# Tuning a minibinder against a YgjP-like metallopeptidase

Our target is a YgjP-like metallopeptidase domain-containing protein.

Target sequence: MARVRIYDTEIEYSVSYRDIKYPRLEFKTGKLILVLPKNYGNEKKLIEKYRDWIYRKKLTIEEAKRIARKKKIENRDEKELKNFVKEIVNEYSKEMKAKVNRIYFRRLKSKWGSCSSKGNLSFNILLKYLPNELVKYVVYHEITHLKERRHNKKFWEIISKKFRDYEKKEKELLAYWFLIQEIERIE

Starting binder sequence: EVWEMEYGGRYLIHPKEVTEDVVKNIFNSLREDYGDEEAKDIVEEFLWERGEDVEKYEKLMEKWR

Computed backbone of the complex, before any changes:
């Protein structure tokens, strides 16, 4: 791990050189990873160029980790999760008059859920660790993409009609993301 | 040009103009870490947010797999 100072904080980072054309910056497990072309010159210049984004993400992650210390995971199994999610999808798709194609359950590495262009919904099996209200929120979020594909004003207007506290839900989802990554890594 | 992904915090650095070459390189980079299906979902979100022709690139990604 290397370190760099950005404003008032120290950021740990690692570099992964790949046979790729375009760089990518990621926070995984709360740590900055630079995914770079093999012949990339100076990663410190890259960090400096994007320091404001890195700093904002670090602060957001630190807040999420503080929230996570006060959260407890749920004890359902995968079958219980799948049955619950299918029930909620049926309820919300009827309410929203939205046509869901297929539902998949996967171990997703970067998301709680997704909605494909064909109307297929994918849900992270790790949702089994989340309280029901957050699972419902993720389901509603993905079904809303059948109505509005971009995260624009209209999308959030639809979300807020059902979940007025959606900003809090997003923060809690990030908190659970880090809590569960710690649990899975230890085991 | 830069584009953010939700959850986990991802920052894609790419040319401003979105071409087949740009999309192919982003897809191949992401699939190394996330597998074909999740990488496809990420790229589709990227394309939606930029107003690109998602159906075109969905078909291309199936060919590139």
């Amino acid at each position: 791990m290397a370190r760099v100072r950005i404003y008032d904080t120290e950021i740990e980072y690692s570099v992964s050189y790949r046979d790729i054309k375009y760089p990518r910056l990621e926070f995984k497990t709360g740590k900055l990873i630079l995914v770079l072309p093999k012949n990339y010159g100076n990663e410190k210049k890259l960090i400096e160029k994007y320091r404001d984004w890195i700093y904002r993400k670090k602060l957001t992650i630190e807040e999420a980790k503080r929230i996570a210390r006060k959260k407890k995971i749920e004890n359902r199994d995968e079958k219980e999760l799948k049955n619950f999610v299918k029930e909620i999808v049926n309820e919300y798709s009827k309410e929203m008059k939205a046509k869901v194609n297929r539902i998949y359950f996967r171990r997703l590495k970067s998301k709680w859920g997704s909605c494909s262009s064909k109307g297929n919904l994918s849900f992270n099996i790790l949702l089994k660790y989340l309280p029901n209200e957050l699972v419902k929120y993720v389901v509603y979020h993905e079904i809303t993409h059948l109505k509005e594909r971009r995260h624009n004003k209209k999308f959030w207007e639809i979300i807020s009609k059902k979940f007025r506290d959606y900003e809090k839900k997003e923060k809690e989802l990030l908190a659970y993301w880090f809590l569960i990554q710690e649990i899975e890594r230890i085991e | 040009e830069v584009w953010e992904m939700e959850y986990g915090g991802r920052y894609l650095i790419h040319p401003k103009e979105v071409t087949e070459d740009v999309v192919k390189n982003i897809f191949n980079s992401l699939r190394e870490d996330y597998g074909d299906e999740e990488a496809k979902d990420i790229v589709e979100e990227f394309l939606w947010e930029r107003g690109e022709d998602v159906e075109k690139y969905e078909k291309l990604m199936e060919k590139w797999r």

Nothing here comes from an experiment: both the structures and the effects on binding are computed predictions.

## 1. V22M, L30Q and E58Y

We begin in the binder's first helix, where Val22 rests against target Tyr22 and Leu30 against target Arg24. In its third helix, Glu58 hydrogen-bonds to target Ser117 and forms a salt bridge with Lys118.

If we introduce these mutations, the predicted verdict is impaired binding, so the starting design remains the current lead. Met22 keeps its contact, but Gln30 and Tyr58 hardly reach their partners. Lost packing and lost charge pairing may both contribute.

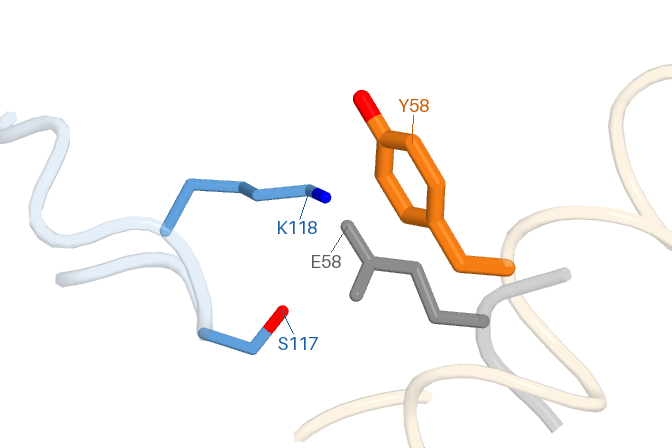
Here is E58Y, with the old side chain gray, the new one orange, and target Ser117 and Lys118 blue. Dashes in these pictures mark polar contacts in a single prediction; the discussion ignores those that don't recur across predictions.

## 2. Y7N and Y34G

Binder Tyr7, in the loop between the strands, lies against target Lys111, Trp112 and Leu173 and hydrogen-bonds to Glu170. Binder Tyr34, in the first helix, hydrogen-bonds to target Glu26 and touches Lys28, Lys109 and Ser110.

Under these mutations, computed affinity moves sharply downward. Asn7 retains only target Lys111, while Gly34 just grazes Lys109. Removing aromatic surface probably hurts, and glycine may also loosen the helix.

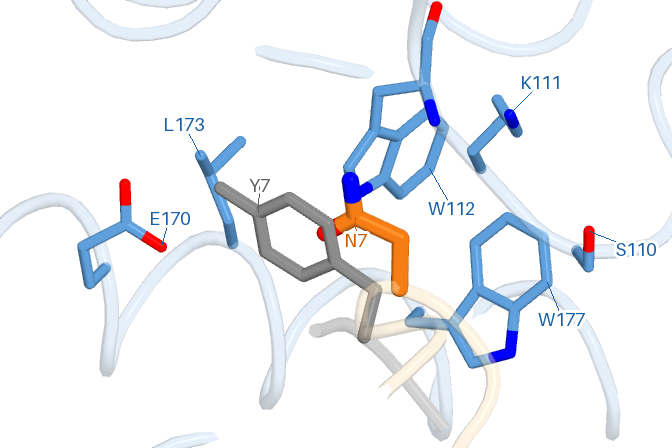
Y7N appears with target Ser110, Lys111, Trp112, Glu170, Leu173 and Trp177.

## 3. I13W and H14I

On the binder's second strand, Ile13 pairs its backbone with target Pro23 and nestles among Pro23, Leu25, Leu46 and Tyr50. Binder His14 only brushes target Tyr22.

Once both are replaced, the modelled binder is neither much tighter nor much weaker, and we keep the current lead. Neither new residue holds a lasting contact. Neighboring binder residues gain some packing, but the contacts don't fully explain this tolerance.

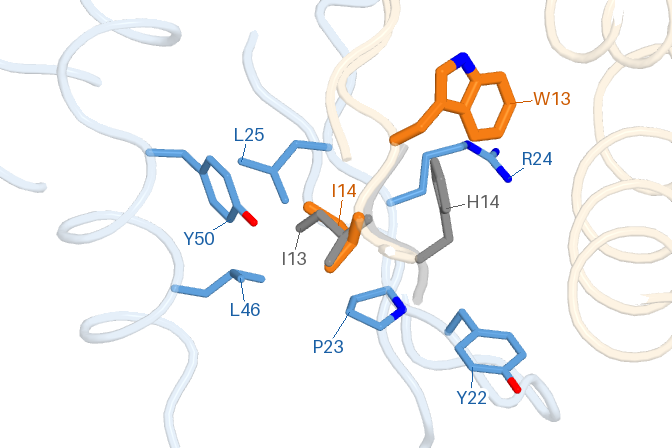
I13W and H14I are shown with target Tyr22 through Leu25, Leu46 and Tyr50.

## 4. V2A, Y34F and E38W

Val2, on the binder's first strand, touches target Tyr50, and binder Tyr34 hydrogen-bonds to target Glu26. Glu38, in the second helix, lies along target Leu108 and Lys109, hydrogen-bonding to Lys109 and Ser110.

When we evaluate this mutant, it is predicted to bind far more weakly than the current lead. Ala2 keeps its contact, but Phe34 loses the bond to target Glu26, Trp38 offers only packing, and the binder shifts position. The missing polar groups are plausible culprits.

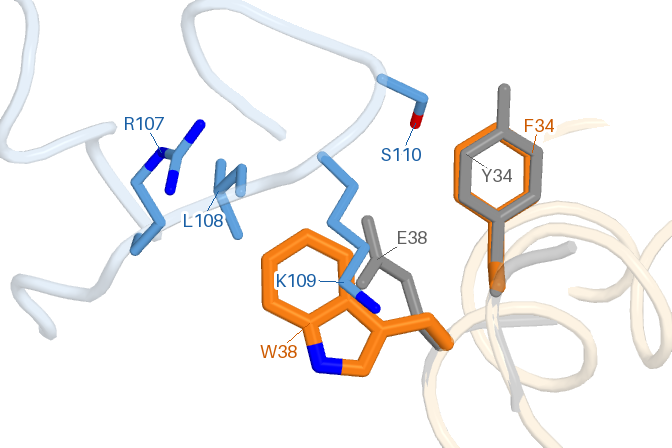
E38W and Y34F face target Arg107 through Ser110, with the old binder overlaid on the new pose.

## 5. G9F and R10M

Binder Gly9, in the loop, makes a backbone hydrogen bond with target Phe27. Next door, binder Arg10 leans on target Arg24 and forms a salt bridge with Glu26.

Carrying these mutations, the binder is expected to attach more firmly, and it becomes the current lead. Phe9 keeps the backbone bond and reaches target Leu174, Trp177 and Phe178, while Met10 preserves the packing without the charge. Burying the new ring likely helps, although we cannot separate the two mutations.

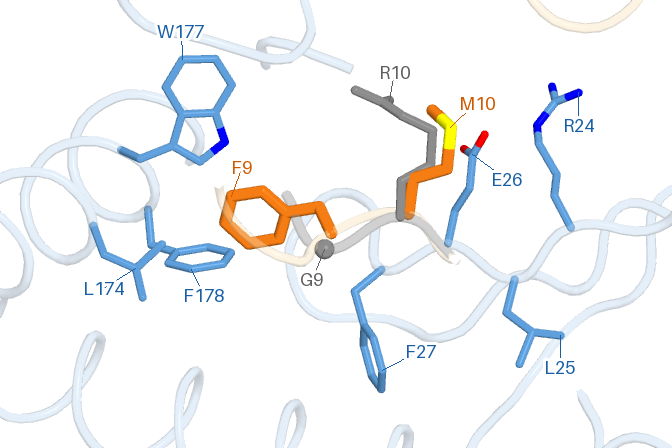
G9F and R10M appear with target Arg24 through Phe27, Leu174, Trp177 and Phe178.

## 6. P15I, D33Q and Y34S

Pro15, in a binder loop, sits against target Tyr22. In the first helix, Asp33 forms salt bridges with target Arg18 and Arg24, beside binder Tyr34 and its bond to target Glu26.

Predicted affinity for this mutant goes down steeply. No reliable bound arrangement emerges, so we have no new contacts to read. Disturbing neighboring anchors together may be too much.

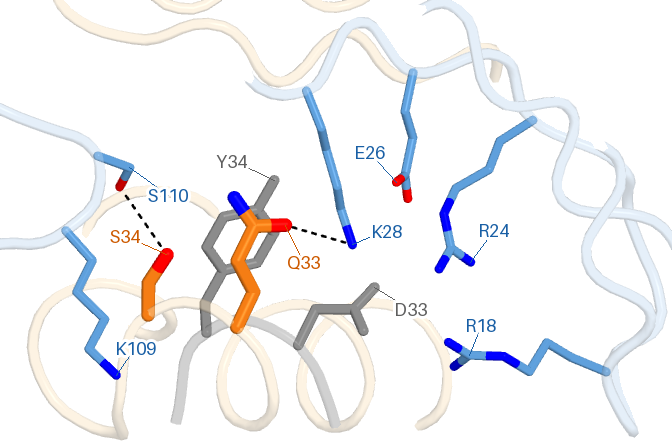
D33Q and Y34S are shown with target Arg18, Arg24, Glu26, Lys28, Lys109 and Ser110.

## 7. L30R, E32Q and E58K

Binder Leu30 touches target Arg24, while binder Glu32 and Glu58 pair with target Arg18 and Lys118, respectively.

If these mutations go in, the computed verdict is severe impairment. Arg30 makes only glancing contact, Gln32 trades a salt bridge for a hydrogen bond, and Lys58 sits near the like charge of target Lys118. Notice that each change makes the binder more positive opposite a basic residue, which probably explains the loss.

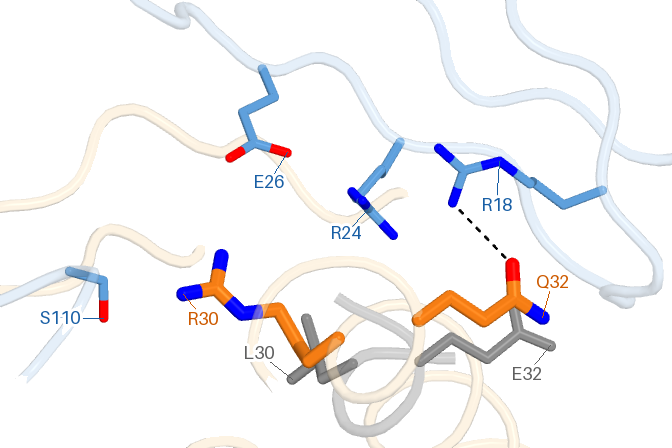
L30R and E32Q appear with target Arg18, Arg24, Glu26 and Ser110.

## 8. L12M and N25D

Leu12, on the binder's second strand, contacts target Arg24. Asn25, in its first helix, contacts target Lys21 and Tyr22.

Under this pair, predicted affinity hardly moves, and the current lead stays. Met12 does leucine's job, while Asp25 adds target Ile20 and hydrogen bonds to the backbone of Lys21 and Tyr22. Perhaps the cost of stripping water from a carboxylate cancels the gain.

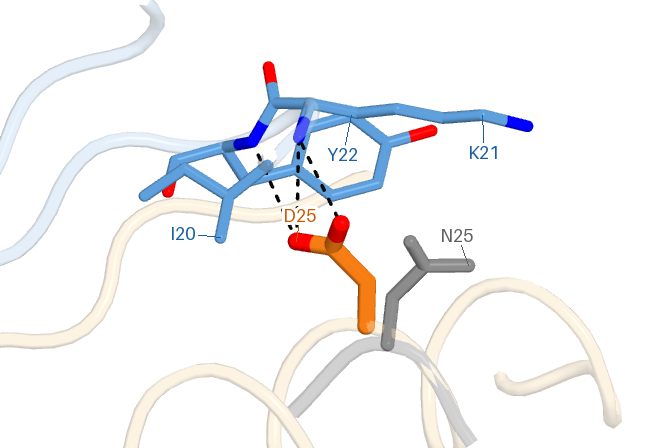
N25D sits beside target Ile20, Lys21 and Tyr22.

## 9. Y11L

Binder Tyr11, on the second strand, pairs its backbone with target Leu25 and sets its ring among Leu25, Tyr50 and Trp53.

Once leucine is introduced, we have a tighter predicted binder, and we carry it forward. Leu11 keeps the very same partners, so those alone don't explain the gain. A smaller, fully nonpolar side chain may simply fit this hydrophobic patch better.

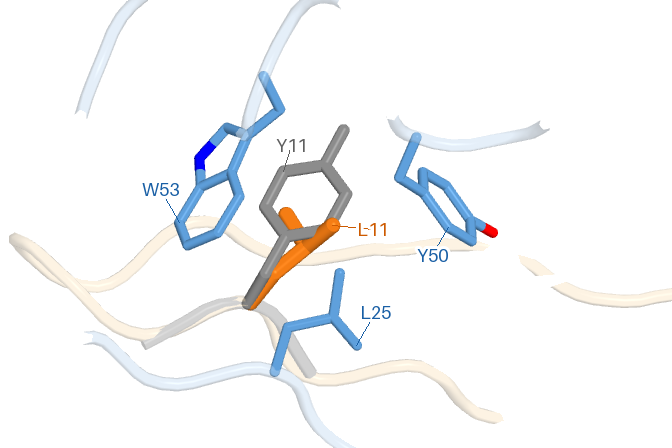
Y11L is shown with target Leu25, Tyr50 and Trp53.

## 10. E44K

Glu44, in the binder's second helix, hydrogen-bonds to both the backbone and side chain of target Ser117.

On evaluation, this mutant is predicted to bind about as strongly as the current lead, which we keep. Lys44 finds no stable partner, and binder Asp41 lets go of target Ser114. These polar contacts seem to contribute little overall.

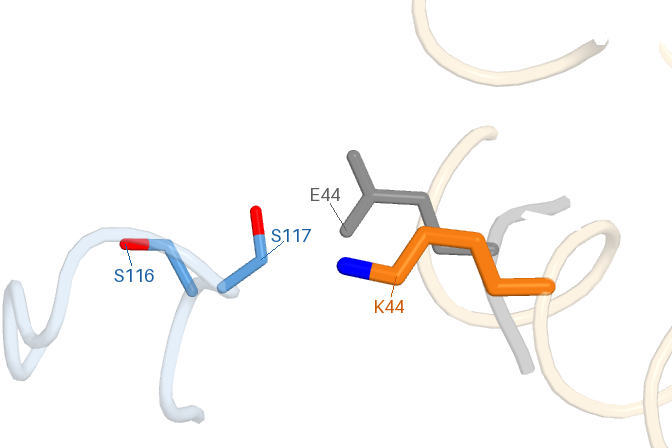
E44K appears with target Ser116 and Ser117.

## 11. W3F

Trp3, on the binder's first strand, has no persistent contact with the target.

Carrying phenylalanine, the binder is expected to attach with roughly equal firmness, so the current lead stands. Phe3 also stays clear of the target, which probably explains why this aromatic swap matters little.

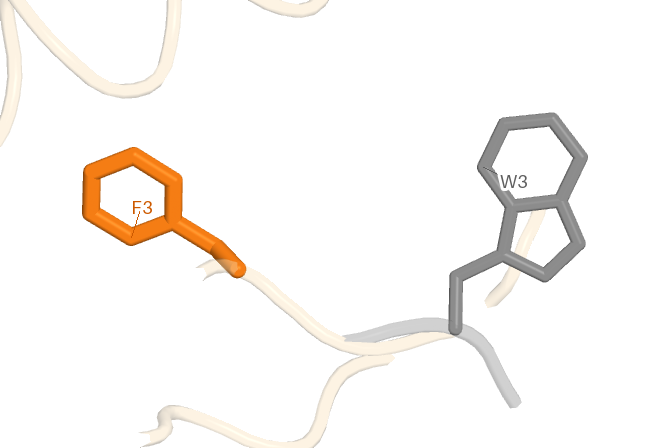
W3F is shown with the old binder overlaid on the new pose and no target residue near enough to draw.

## 12. F9L and P15E

In the current lead, Phe9 bonds to the backbone of target Phe27 and tucks among Phe27, Lys57, Thr60, Ile61 and Leu174. Binder Pro15 rests on target Tyr22.

Predicted affinity for this mutant goes down. Leu9 leaves that pocket and touches only target Glu26, while Glu15 gains a salt bridge to target Lys21 and a hydrogen bond to Tyr22. The emptied pocket is a likely cause, though losing proline could also count.

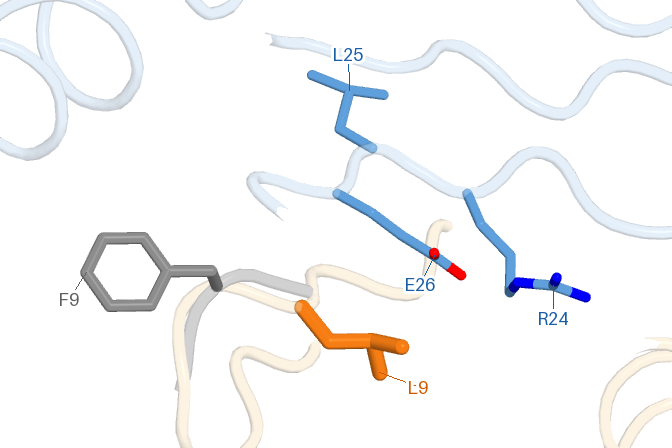
F9L appears with target Arg24, Leu25 and Glu26, the old binder overlaid on the new pose.

## 13. P15A

Now we change only binder Pro15, the loop residue lying against target Tyr22.

If alanine takes its place, the modelled verdict is impairment. Ala15 still touches that tyrosine, but binder Ile13 loses its backbone bond to target Pro23, and nearby packing thins. Proline's rigidity probably helps hold the adjoining strand in place.

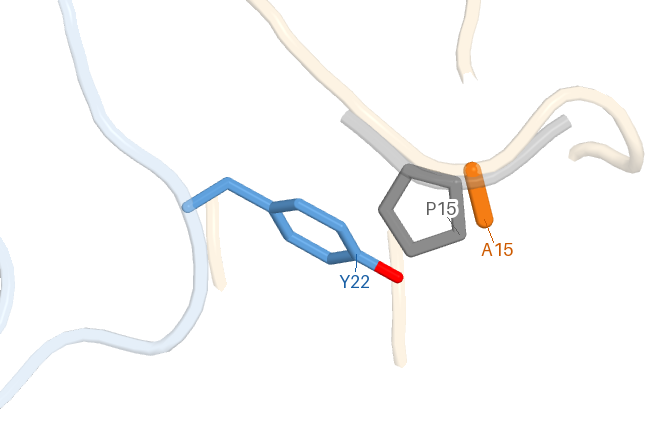
P15A sits beside target Tyr22.

## 14. V2F, G8D and D33N

Binder Val2 now just skims target Lys49, and the backbone of binder Gly8 hydrogen-bonds to target Lys57. Binder Asp33 pairs with target Arg18 and Arg24.

Under these mutations, expected affinity moves downward. Phe2 reaches target Tyr50 and Asp8 pairs with target Lys28, but Asn33 holds the arginines by hydrogen bonds alone. Losing that charge, or the loop's flexible glycine, may outweigh the additions.

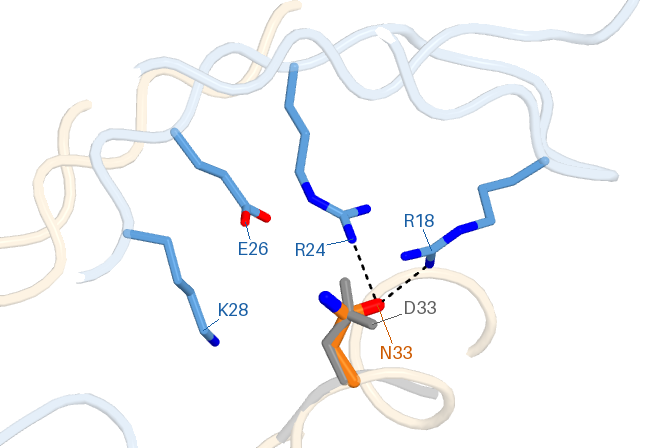
D33N is shown with target Arg18, Arg24, Glu26 and Lys28.

## 15. L11G and V22A

Binder Leu11 fills the patch of target Leu25, Tyr50 and Trp53, and binder Val22 meets target Tyr22.

Once both are trimmed, the binder is predicted to become weaker. Ala22 keeps its contact, but Gly11 retains only the backbone bond. This suggests that strand pairing needs a hydrophobic side chain alongside it.

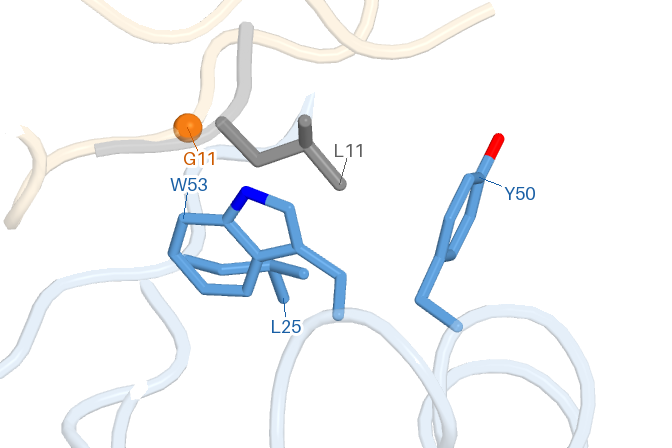
L11G appears with target Leu25, Tyr50 and Trp53.

## 16. Y7N, E49S and E52L

Binder Tyr7 now touches and hydrogen-bonds to target Lys111. Glu49, in the binder's second helix, pairs with target Arg150, while Glu52, in the following loop, has no regular partner.

When evaluated, this mutant is predicted to bind more strongly than the current lead, and replaces it. Asn7 hydrogen-bonds to the backbone of target Ser110, while Ser49 and Leu52 make no lasting contact. That doesn't clearly explain the gain. Recall that Y7N also appears in mutant 2, which casts suspicion on Y34G there, although the backgrounds differ.

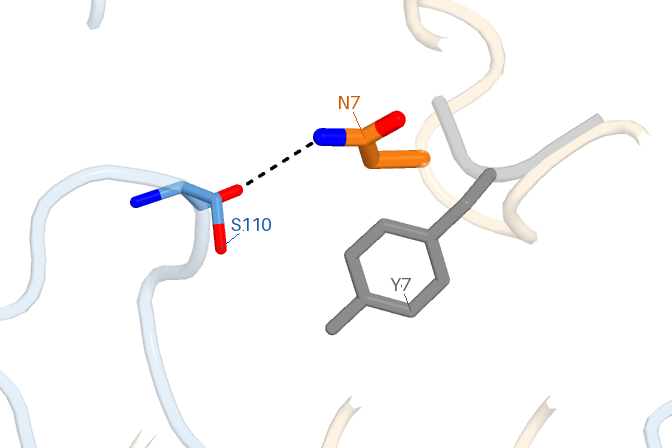
Y7N sits beside target Ser110, with the old binder overlaid on the new pose.

## What this target wants from a binder

Our best design is mutant 16, which carries Y7N, G9F, R10M, Y11L, E49S and E52L and is predicted to bind far better than the start.

Final binder sequence: EVWEMENGFMLLIHPKEVTEDVVKNIFNSLREDYGDEEAKDIVEEFLWSRGLDVEKYEKLMEKWR

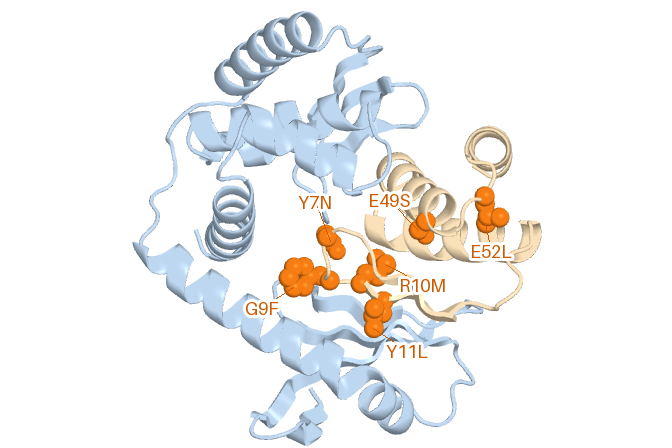
The whole final complex shows the target in pale blue, the binder in pale orange and the changed side chains as orange spheres.

The predictions favor a binder whose positions 9, 11 and 13 pair backbones with target Phe27, Leu25 and Pro23. Along that stretch, they prefer leucine to tyrosine at 11 and proline to alanine at 15, each tested alone. They also appear to want phenylalanine at 9, reaching toward target Leu174, though that evidence comes from combined mutations.

On the binder's helices, grouped mutations suggest keeping Leu30 hydrophobic, Tyr34 with its hydroxyl, and Glu38 bonded to the target loop at Lys109 and Ser110. They also point to acidic residues at 32, 33 and 58, facing target Arg18, Arg24 and Lys118. Binder positions 3, 12, 13, 14, 25 and 44 tolerate the changes tried.

So what should we avoid? The predictions argue against adding positive charge opposite those basic residues, cutting anchoring side chains down to glycine, and assuming that an extra hydrogen bond means tighter binding.